# Substitutions in a minibinder against Archaeoglobus translin

The starting design was a 63-residue minibinder that sat with two of its helices against a largely helical surface of translin from Archaeoglobus.

Target sequence: MRIEDCRVRLEELERAREELLKLSRELRILASKAIVAIHEDKFELADENIMKGAEIIARLREFQRFPEIFSITLEPMQEFAEAIFFEKAVKGDFDFSMDFEISHSAFITGLADAIGELRRFALSKMISNELEKAEEILGIMERIYSELLSFASFPDKLVPNLRQKLDVARAGIERTKSDLLTAKLYASLDRNR

Starting design: MTKKQERESAYMNKALAIIFAAGGNASPETRKKIVKVFNEFADSDIDDEVFDSFIEKVLEILQ

This is the structural model for those sequences.
């Protein structure tokens, strides 16, 4: 290895990093738009954004030959996984799988983060007086939490912040249970006057 | 939880309590409007100003 070999590689890394940041921003925007669409019950729009995000994932895989910078993709992949798993959960699809490869930690932490979006979805259904749907979503939150609990034994370096995310998820589940009981109480009072 | 997260959680709990108590008579169309405003609130950086704005919007919808 010579000094000029270092210049050539670092210039290549610089160009690759700029493109990776651009793709990562696009993926984050698509994930965010999909999540918003799901909360608005606009599933065709959510699917459109997820499809575009899958194309970005395919392009991100080309950067695996740059291990020095590939960690830039972890949070965008996590956010995209969150969107996919959130949609699957609200549609009643409990096969939390995908047809493409992402970082294993991003898969798991994205699924954990989906519990937070499921809480928001359940709250919206309580506000809409769709209490049976809200209760169904609460059950899904509990199922995901249970499946992820055993992953908390992995070192934080391998699955960043999972323990904290599961603590947040458990607190969110507990609050959602309380919110559902409150919503049911007020619905009962309105009927009985 | 951080102090910011605790504050946002407290505002969220207050928002839901108000909606559940005040919205019981609301029509499906009115509830749909409240859901839209609620989702915007939930997606924001919740502070005193954002919470007050949210409450004003809900009260306007409910009148």
């Amino acid at each position: 290895m010579r000094i000029e070999d270092c210049r050539v590689r670092l210039e290549e890394l610089e160009r690759a990093r700029e493109e990776l940041l651009k793709l990562s921003r696009e993926l984050r925007i698509l994930a965010s738009k999909a999540i918003v669409a799901i909360h608005e019950d606009k599933f065709e729009l959510a699917d459109e954004n997820i499809m575009k995000g899958a194309e970005i994932i395919a392009r991100l895989r080309e950067f695996q030959r740059f291990p020095e910078i590939f960690s830039i993709t972890l949070e965008p992949m996590q956010e995209f996984a969150e969107a996919i798993f959130f949609e699957k959960a609200v549609k009643g699809d409990f096969d939390f799988s995908m047809d493409f490869e992402i970082s294993h930690s991003a898969f798991i932490t994205g699924l954990a983060d989906a519990i937070g979006e499921l809480r928001r979805f359940a709250l919206s259904k309580m506000i809409s007086n769709e209490l049976e749907k809200a209760e169904e979503i609460l059950g899904i939150m509990e199922r995901i939490y249970s499946e992820l609990l055993s992953f908390a034994s992995f070192p934080d370096k391998l699955v960043p912040n999972l323990r904290q995310k599961l603590d947040v998820a458990r607190a969110g589940i507990e609050r959602t249970k309380s919110d559902l009981l409150t919503a049911k109480l007020y619905a009962s009072l309105d009927r009985n006057r | 939880m951080t102090k910011k997260q605790e504050r946002e959680s407290a505002y969220m709990n207050k928002a839901l309590a108000i909606i559940f108590a005040a919205g019981g008579n609301a029509s499906p169309e009115t509830r749909k409007k409240i859901v839209k405003v609620f989702n915007e609130f939930a997606d924001s950086d919740i502070d005193d100003e954002v919470f007050d704005s949210f409450i004003e919007k809900v009260l306007e919808i409910l009148q």

On binder helix 1, L16 and I19 rested against target L123 and I127, respectively, while F20 lay among target M126, T182, A183 and Y186. On helix 2, I34, V35 and F38 gathered around target I127, and R31 hydrogen-bonded to its backbone. Binder N39 hydrogen-bonded to target S124, and binder D43 formed a salt bridge with target R120. All structures and binding outcomes described here were computed predictions, not measurements. Each variant was made from, and compared with, the best design at that point, called the parent.

(1) A17H replaced a helix 1 alanine that had no consistent contact with the target. Recognition of the target was predicted to improve, and the substitution was carried forward. The histidine only grazed target T182 and Y186. Its greater reach may have extended the edge of the interface, although such light contacts explain little.

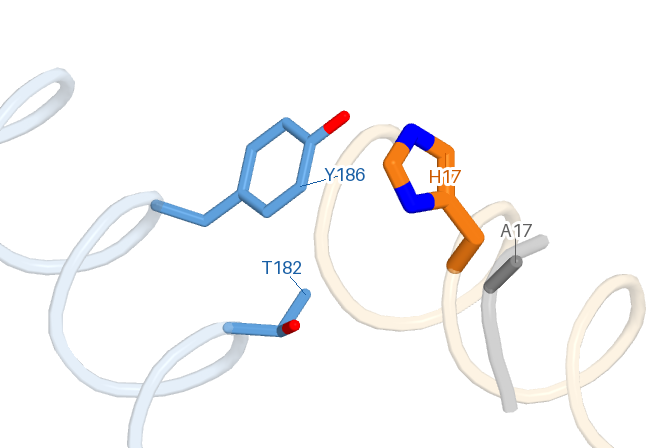
A17H beside target T182 and Y186, with the old side chain in gray, the new one in orange and target residues in blue. Each close-up shows one of several predicted models, with close polar atoms joined by dashes; a bond that most other predictions lack is treated as absent in the text.

(2) N39D altered a helix 2 asparagine that, in the parent, lightly brushed target R120 and S124. Once it was made, the modelled interaction was severely undermined, and the parent was kept. The aspartate formed a salt bridge with target R120, but the binder shifted and its A42 lost contact with that arginine. The new charge may have disturbed a more favorable arrangement around R120.

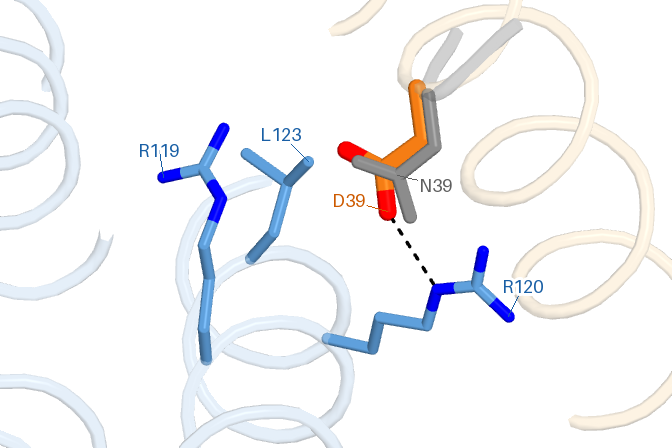
N39D with target R119, R120 and L123, the parent overlaid on the variant's pose.

(3) F20I and R31F were made together. Binder F20 had touched target M126, I127, T182, A183 and Y186, while R31 had bonded to the backbone of target I127 and lain against S128 and N129. The predicted complex was far weaker, and neither substitution was kept. The binder could not be placed reliably. Phenylalanine cannot supply arginine's side-chain hydrogen bond, a plausible cost, but the two effects were not separated.

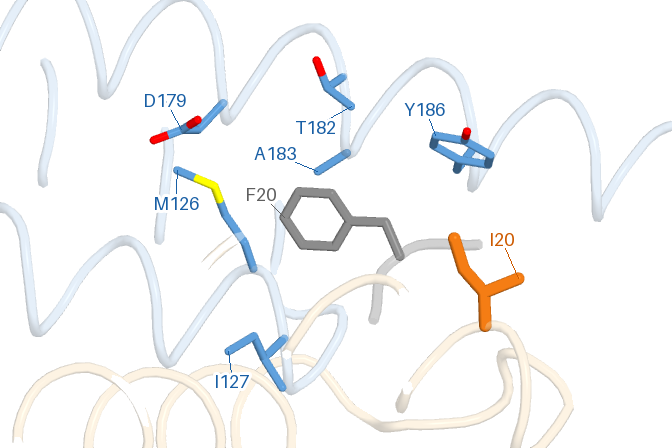
F20I, overlaid on the parent's pose, with target M126, I127, D179, T182, A183 and Y186.

(4) R7K and F20H changed two helix 1 residues, the first without a lasting target contact and the second seated between target M126, I127, T182, A183 and Y186. The prediction for this pair was worse, and it was dropped. K7 stayed clear of the target, and H20 retained only target A183 and Y186. Binder A21 lost target Y186, although F38 and N39 gained contacts. A polar ring probably suited this mostly nonpolar patch poorly, but R7K could not be excluded as a cause.

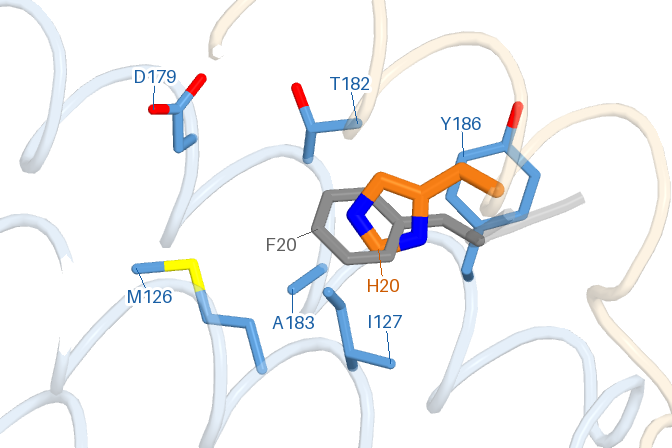
F20H with target M126, I127, D179, T182, A183 and Y186.

(5) N39K put a positive charge in place of the asparagine that skimmed target R120 and S124. This variant was predicted to bind much more loosely and was discarded. The lysine hydrogen-bonded to the backbone of target H39, and binder A42 again parted from target R120. Since both charges had cost the same contact, a neutral residue seemed better suited here.

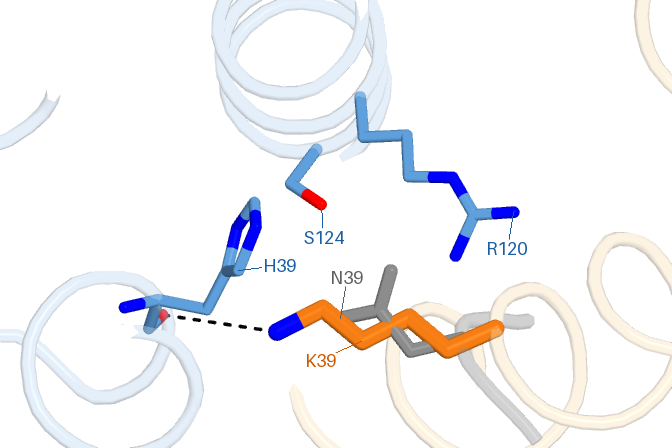
Binder N39K with target H39, R120 and S124.

(6) L16E replaced a helix 1 leucine lying against target L123, I127 and D179. Predicted recognition deteriorated sharply, so the leucine stayed. No dependable binding arrangement emerged. Glutamate would place a negative charge beside two hydrophobic side chains and an aspartate, probably combining a desolvation penalty with repulsion.

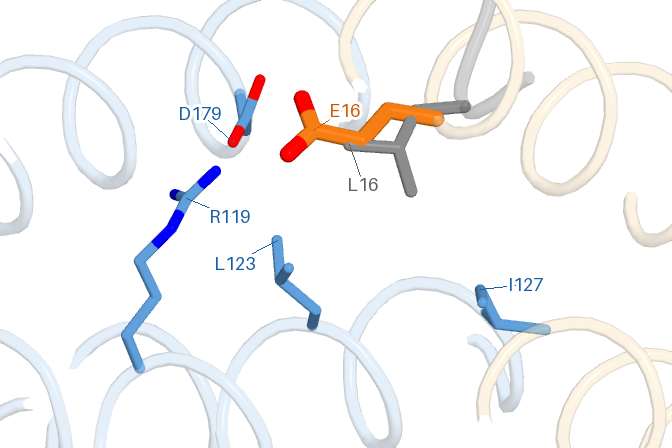
L16E, overlaid on the parent's pose, with target R119, L123, I127 and D179.

(7) R31K and F38Y were combined on helix 2, where R31 bonded to the backbone of target I127 and F38 covered target L123 and I127. With both made, the computed interaction was greatly weakened, and the parent stood. The binder's position became uncertain. Lysine might not reproduce arginine's hydrogen-bond geometry, and tyrosine adds a hydroxyl near nonpolar surface, so either could have contributed.

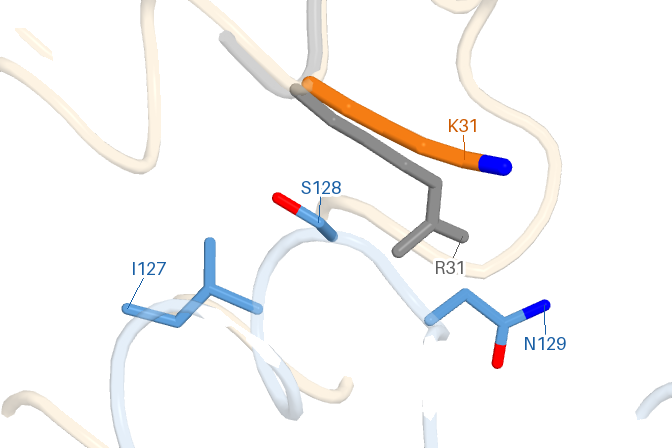
R31K, overlaid on the parent's pose, with target I127, S128 and N129.

(8) F20L exchanged the aromatic ring among target M126, I127, T182, A183 and Y186 for an aliphatic side chain. When it was introduced, the predicted complex was tighter, and this variant became the parent. Leucine kept target T182, A183 and Y186. Binder L16 traded target L123 for M126, binder H17 gained a hydrogen bond to target D179, and binder M1 reached target V168. A smaller nonpolar residue may have let helix 1 settle more favorably along its length.

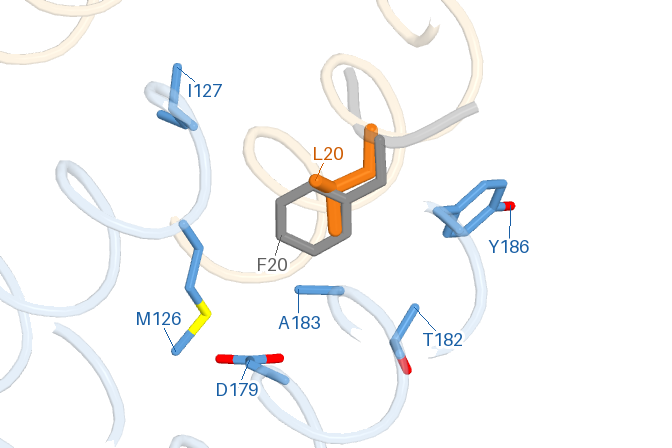
F20L with target M126, I127, D179, T182, A183 and Y186.

(9) D43Y replaced the helix 2 aspartate paired with target R120. The computed outcome was worse, and the aspartate was retained. Tyrosine lay against target I35, H39 and E117, hydrogen-bonding to the last two. However, the salt bridge disappeared, as did the contacts of binder H17 with target D179, binder N39 with target H39 and binder A42 with target R120. The new contacts apparently did not repay these losses.

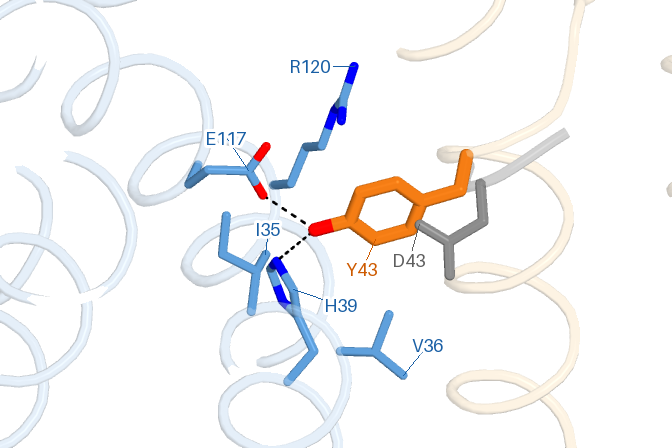
D43Y with target I35, V36, H39, E117 and R120.

(10) S9L and M12Q were made together on helix 1, where S9 had hydrogen-bonded to target R175 and M12 had touched target L123. The variant was expected to bind more tightly, and both substitutions were carried forward. L9 rested on target R119, A171 and R175, while Q12 kept L123 and hydrogen-bonded to R119. Binder M1 gained target A171, and binder F38 lost target S124. Broader nonpolar contact and the new hydrogen bond could each have helped.

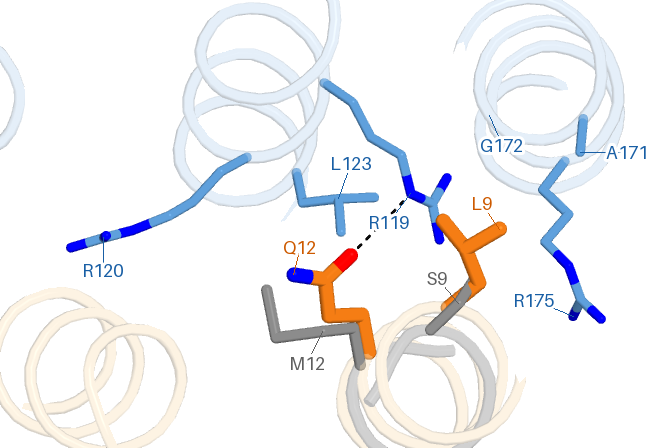
S9L and M12Q with target R119, R120, L123, A171, G172 and R175.

(11) A22L enlarged a helix 1 alanine that made no persistent target contact. Recognition was predicted to deteriorate greatly, and the substitution was rejected. No well-defined complex was obtained. Interface contacts did not explain this, though the larger side chain may have disrupted the binder's own packing.

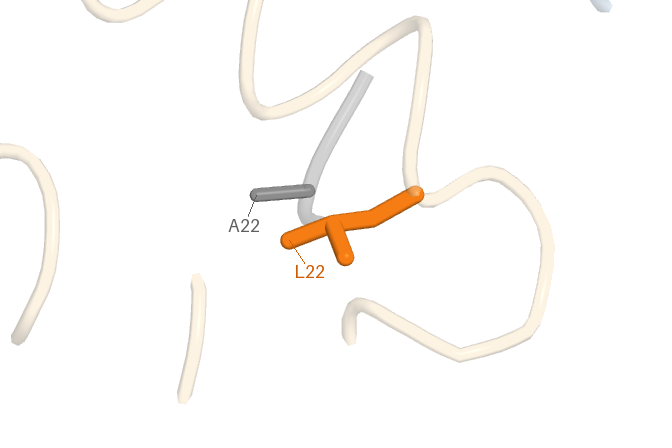
A22L, with no target residue near enough to be drawn.

(12) L9A shortened the leucine resting on target R119, A171 and R175. Once it was made, the predicted interaction was undermined, so L9 remained. Alanine reached only target R175, and binder Q12 lost its hydrogen bond to target R119. This suggested that leucine's bulk contributed, both by covering the surface and perhaps by holding R119 within reach of the glutamine.

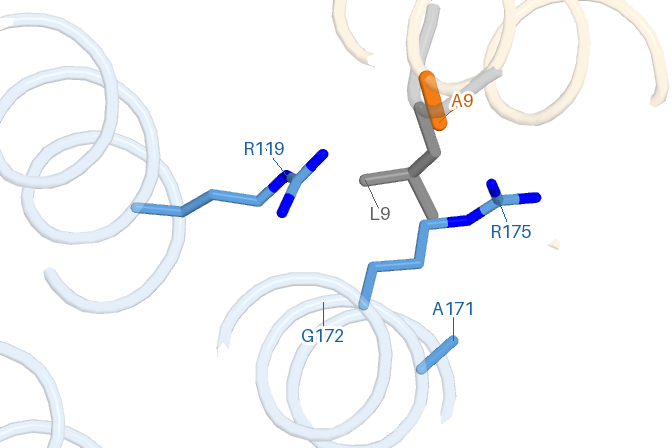
L9A with target R119, A171, G172 and R175.

(13) F38Y, now made alone, added a hydroxyl to the ring covering target L123 and I127. The modelled complex was weaker, and phenylalanine was kept. Tyrosine held both contacts and added target S124, but binder N39 lost its hydrogen bond and packing with target R120, and binder L9 lost target A171. Accommodating the hydroxyl may have displaced these contacts. The larger decline in variant 7 hinted at an added cost from R31K, although the parents differed.

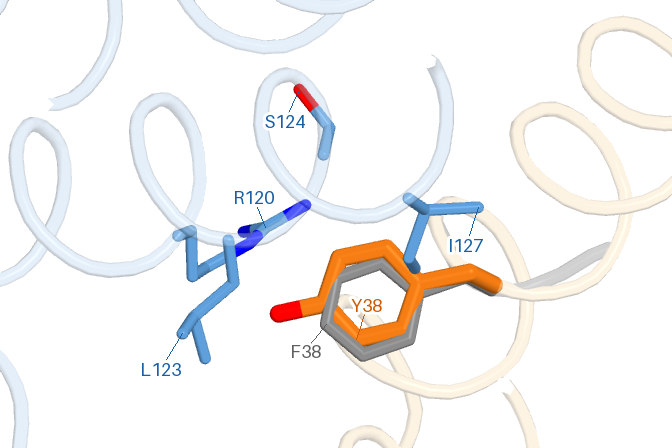
F38Y with target R120, L123, S124 and I127.

(14) L16E and H17Y changed neighboring helix 1 residues, the leucine then touching target M126 and D179 and the histidine touching target T182. The prediction was far worse, and neither was adopted. The binder had no reliable placement. Because L16E alone had done the same to an earlier parent, the glutamate was probably sufficient, leaving the effect of H17Y unknown.

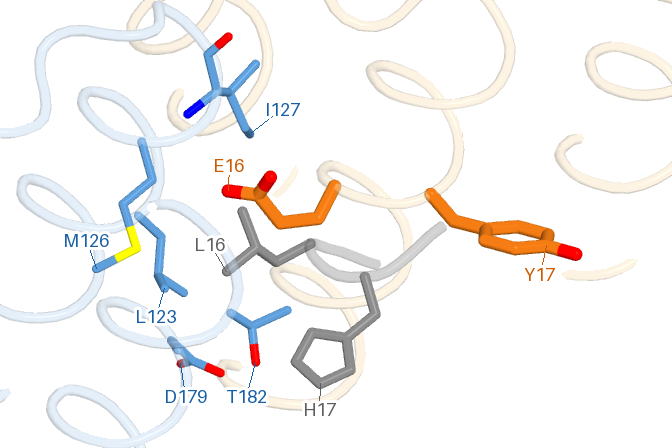
L16E and H17Y, overlaid on the parent's pose, with target L123, M126, I127, D179 and T182.

(15) M1V replaced the binder's first residue, which lay in a loop against target V168 and A171. Predicted binding was much looser, and methionine stayed. The variant's position on the target could not be established. Short, branched valine may have been unable to reach the same patch, but the contacts alone hardly accounted for so large an effect.

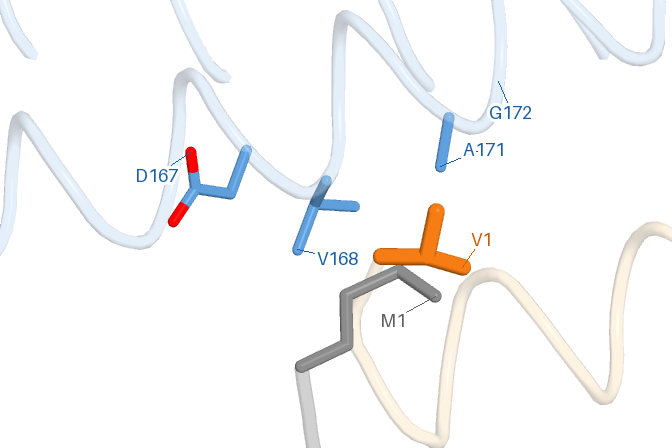
M1V, overlaid on the parent's pose, with target D167, V168, A171 and G172.

(16) N13S shortened a helix 1 residue that hydrogen-bonded to target D179. Computed recognition improved, and the variant became the parent. Serine bonded to both target D179 and R119. Binder L9 added a backbone hydrogen bond with target R119 and contact with G172, while binder N39 gave up a hydrogen bond and packing with target R120. The smaller polar side chain probably allowed a closer fit around R119.

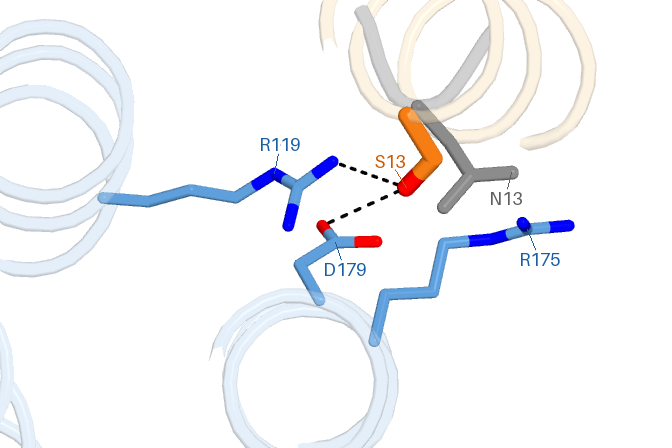
N13S with target R119, R175 and D179.

(17) L20V trimmed the leucine lying against target T182, A183 and Y186. With this substitution, the predicted interaction was essentially preserved, and the parent was left unchanged. Valine kept target A183 and Y186, while binder L16 regained target L123 and binder N39 regained a hydrogen bond to target R120. These gains may have offset the loss of T182. Tolerance of valine also cautioned against blaming the similarly branched isoleucine for variant 3.

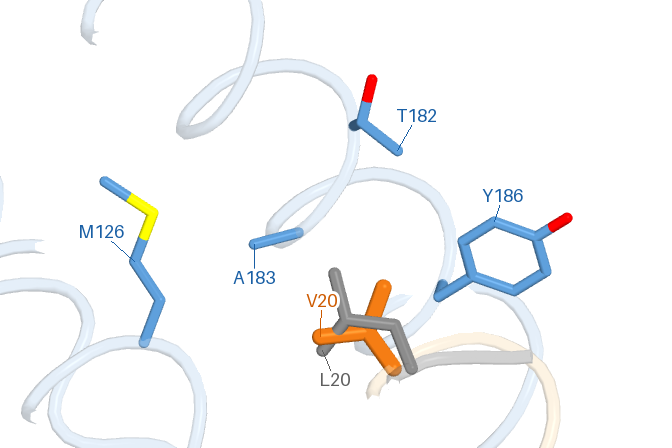
L20V with target M126, T182, A183 and Y186.

(18) N25W replaced a binder loop asparagine that hydrogen-bonded to target R193. When it was introduced, the predicted complex was about as tight as before, and the parent was retained. Tryptophan made no stable target contact. The lost bond, which joined two loops and was probably exposed to water, appeared to contribute little.

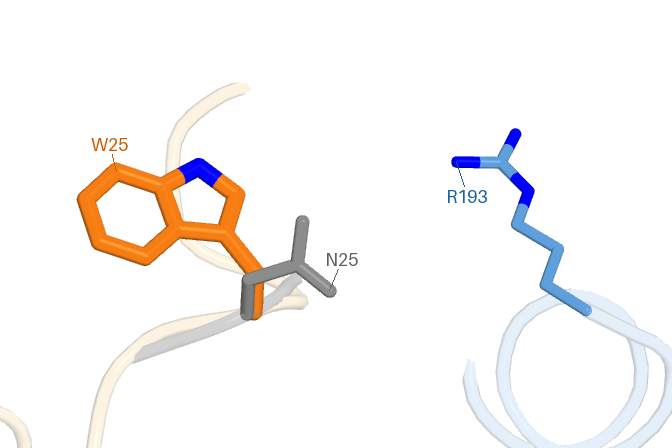
N25W with target R193.

The best design overall was variant 16, which carried S9L, M12Q, N13S, H17 from A17H, and F20L. It was predicted to bind far better than the starting design, and its interface was modelled with confidence.

Final design: MTKKQERELAYQSKALHIILAAGGNASPETRKKIVKVFNEFADSDIDDEVFDSFIEKVLEILQ

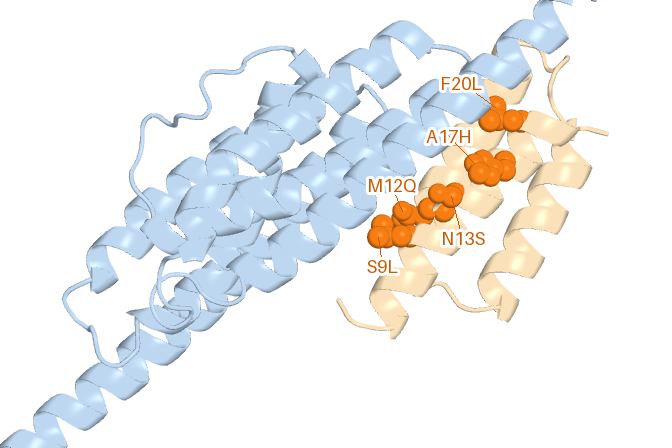
The final complex, with the target in pale blue, the binder in pale orange and side chains that differ from the start as orange spheres.

The predictions favored a binder with a nonpolar center, using L16, I19, I34, V35 and F38 to cover target L123, M126 and I127. Leucine was strongly preferred to glutamate at binder position 16, and phenylalanine was preferred to tyrosine at 38. At position 20, facing target A183 and Y186, leucine outperformed phenylalanine and valine did about as well as leucine. Toward the binder's N terminus, nonpolar reach was favored, with methionine at 1 against target V168 and A171 and leucine at 9 against target R119 and A171.

Around this center, the favored design used polar side chains at binder positions 12, 13 and 17 to engage target R119 and D179, although Q12 was never tested alone. It kept aspartate at 43 opposite target R120, neutral asparagine at 39, and arginine at 31 against the backbone of target I127, the last varied only in pairs. The predictions argued against either charge at 39, an acid at 16 and leucine's bulk at 22, whereas loop position 25 tolerated tryptophan. New contacts on helix 2 did not pay where they came at the expense of binder A42's packing against target R120.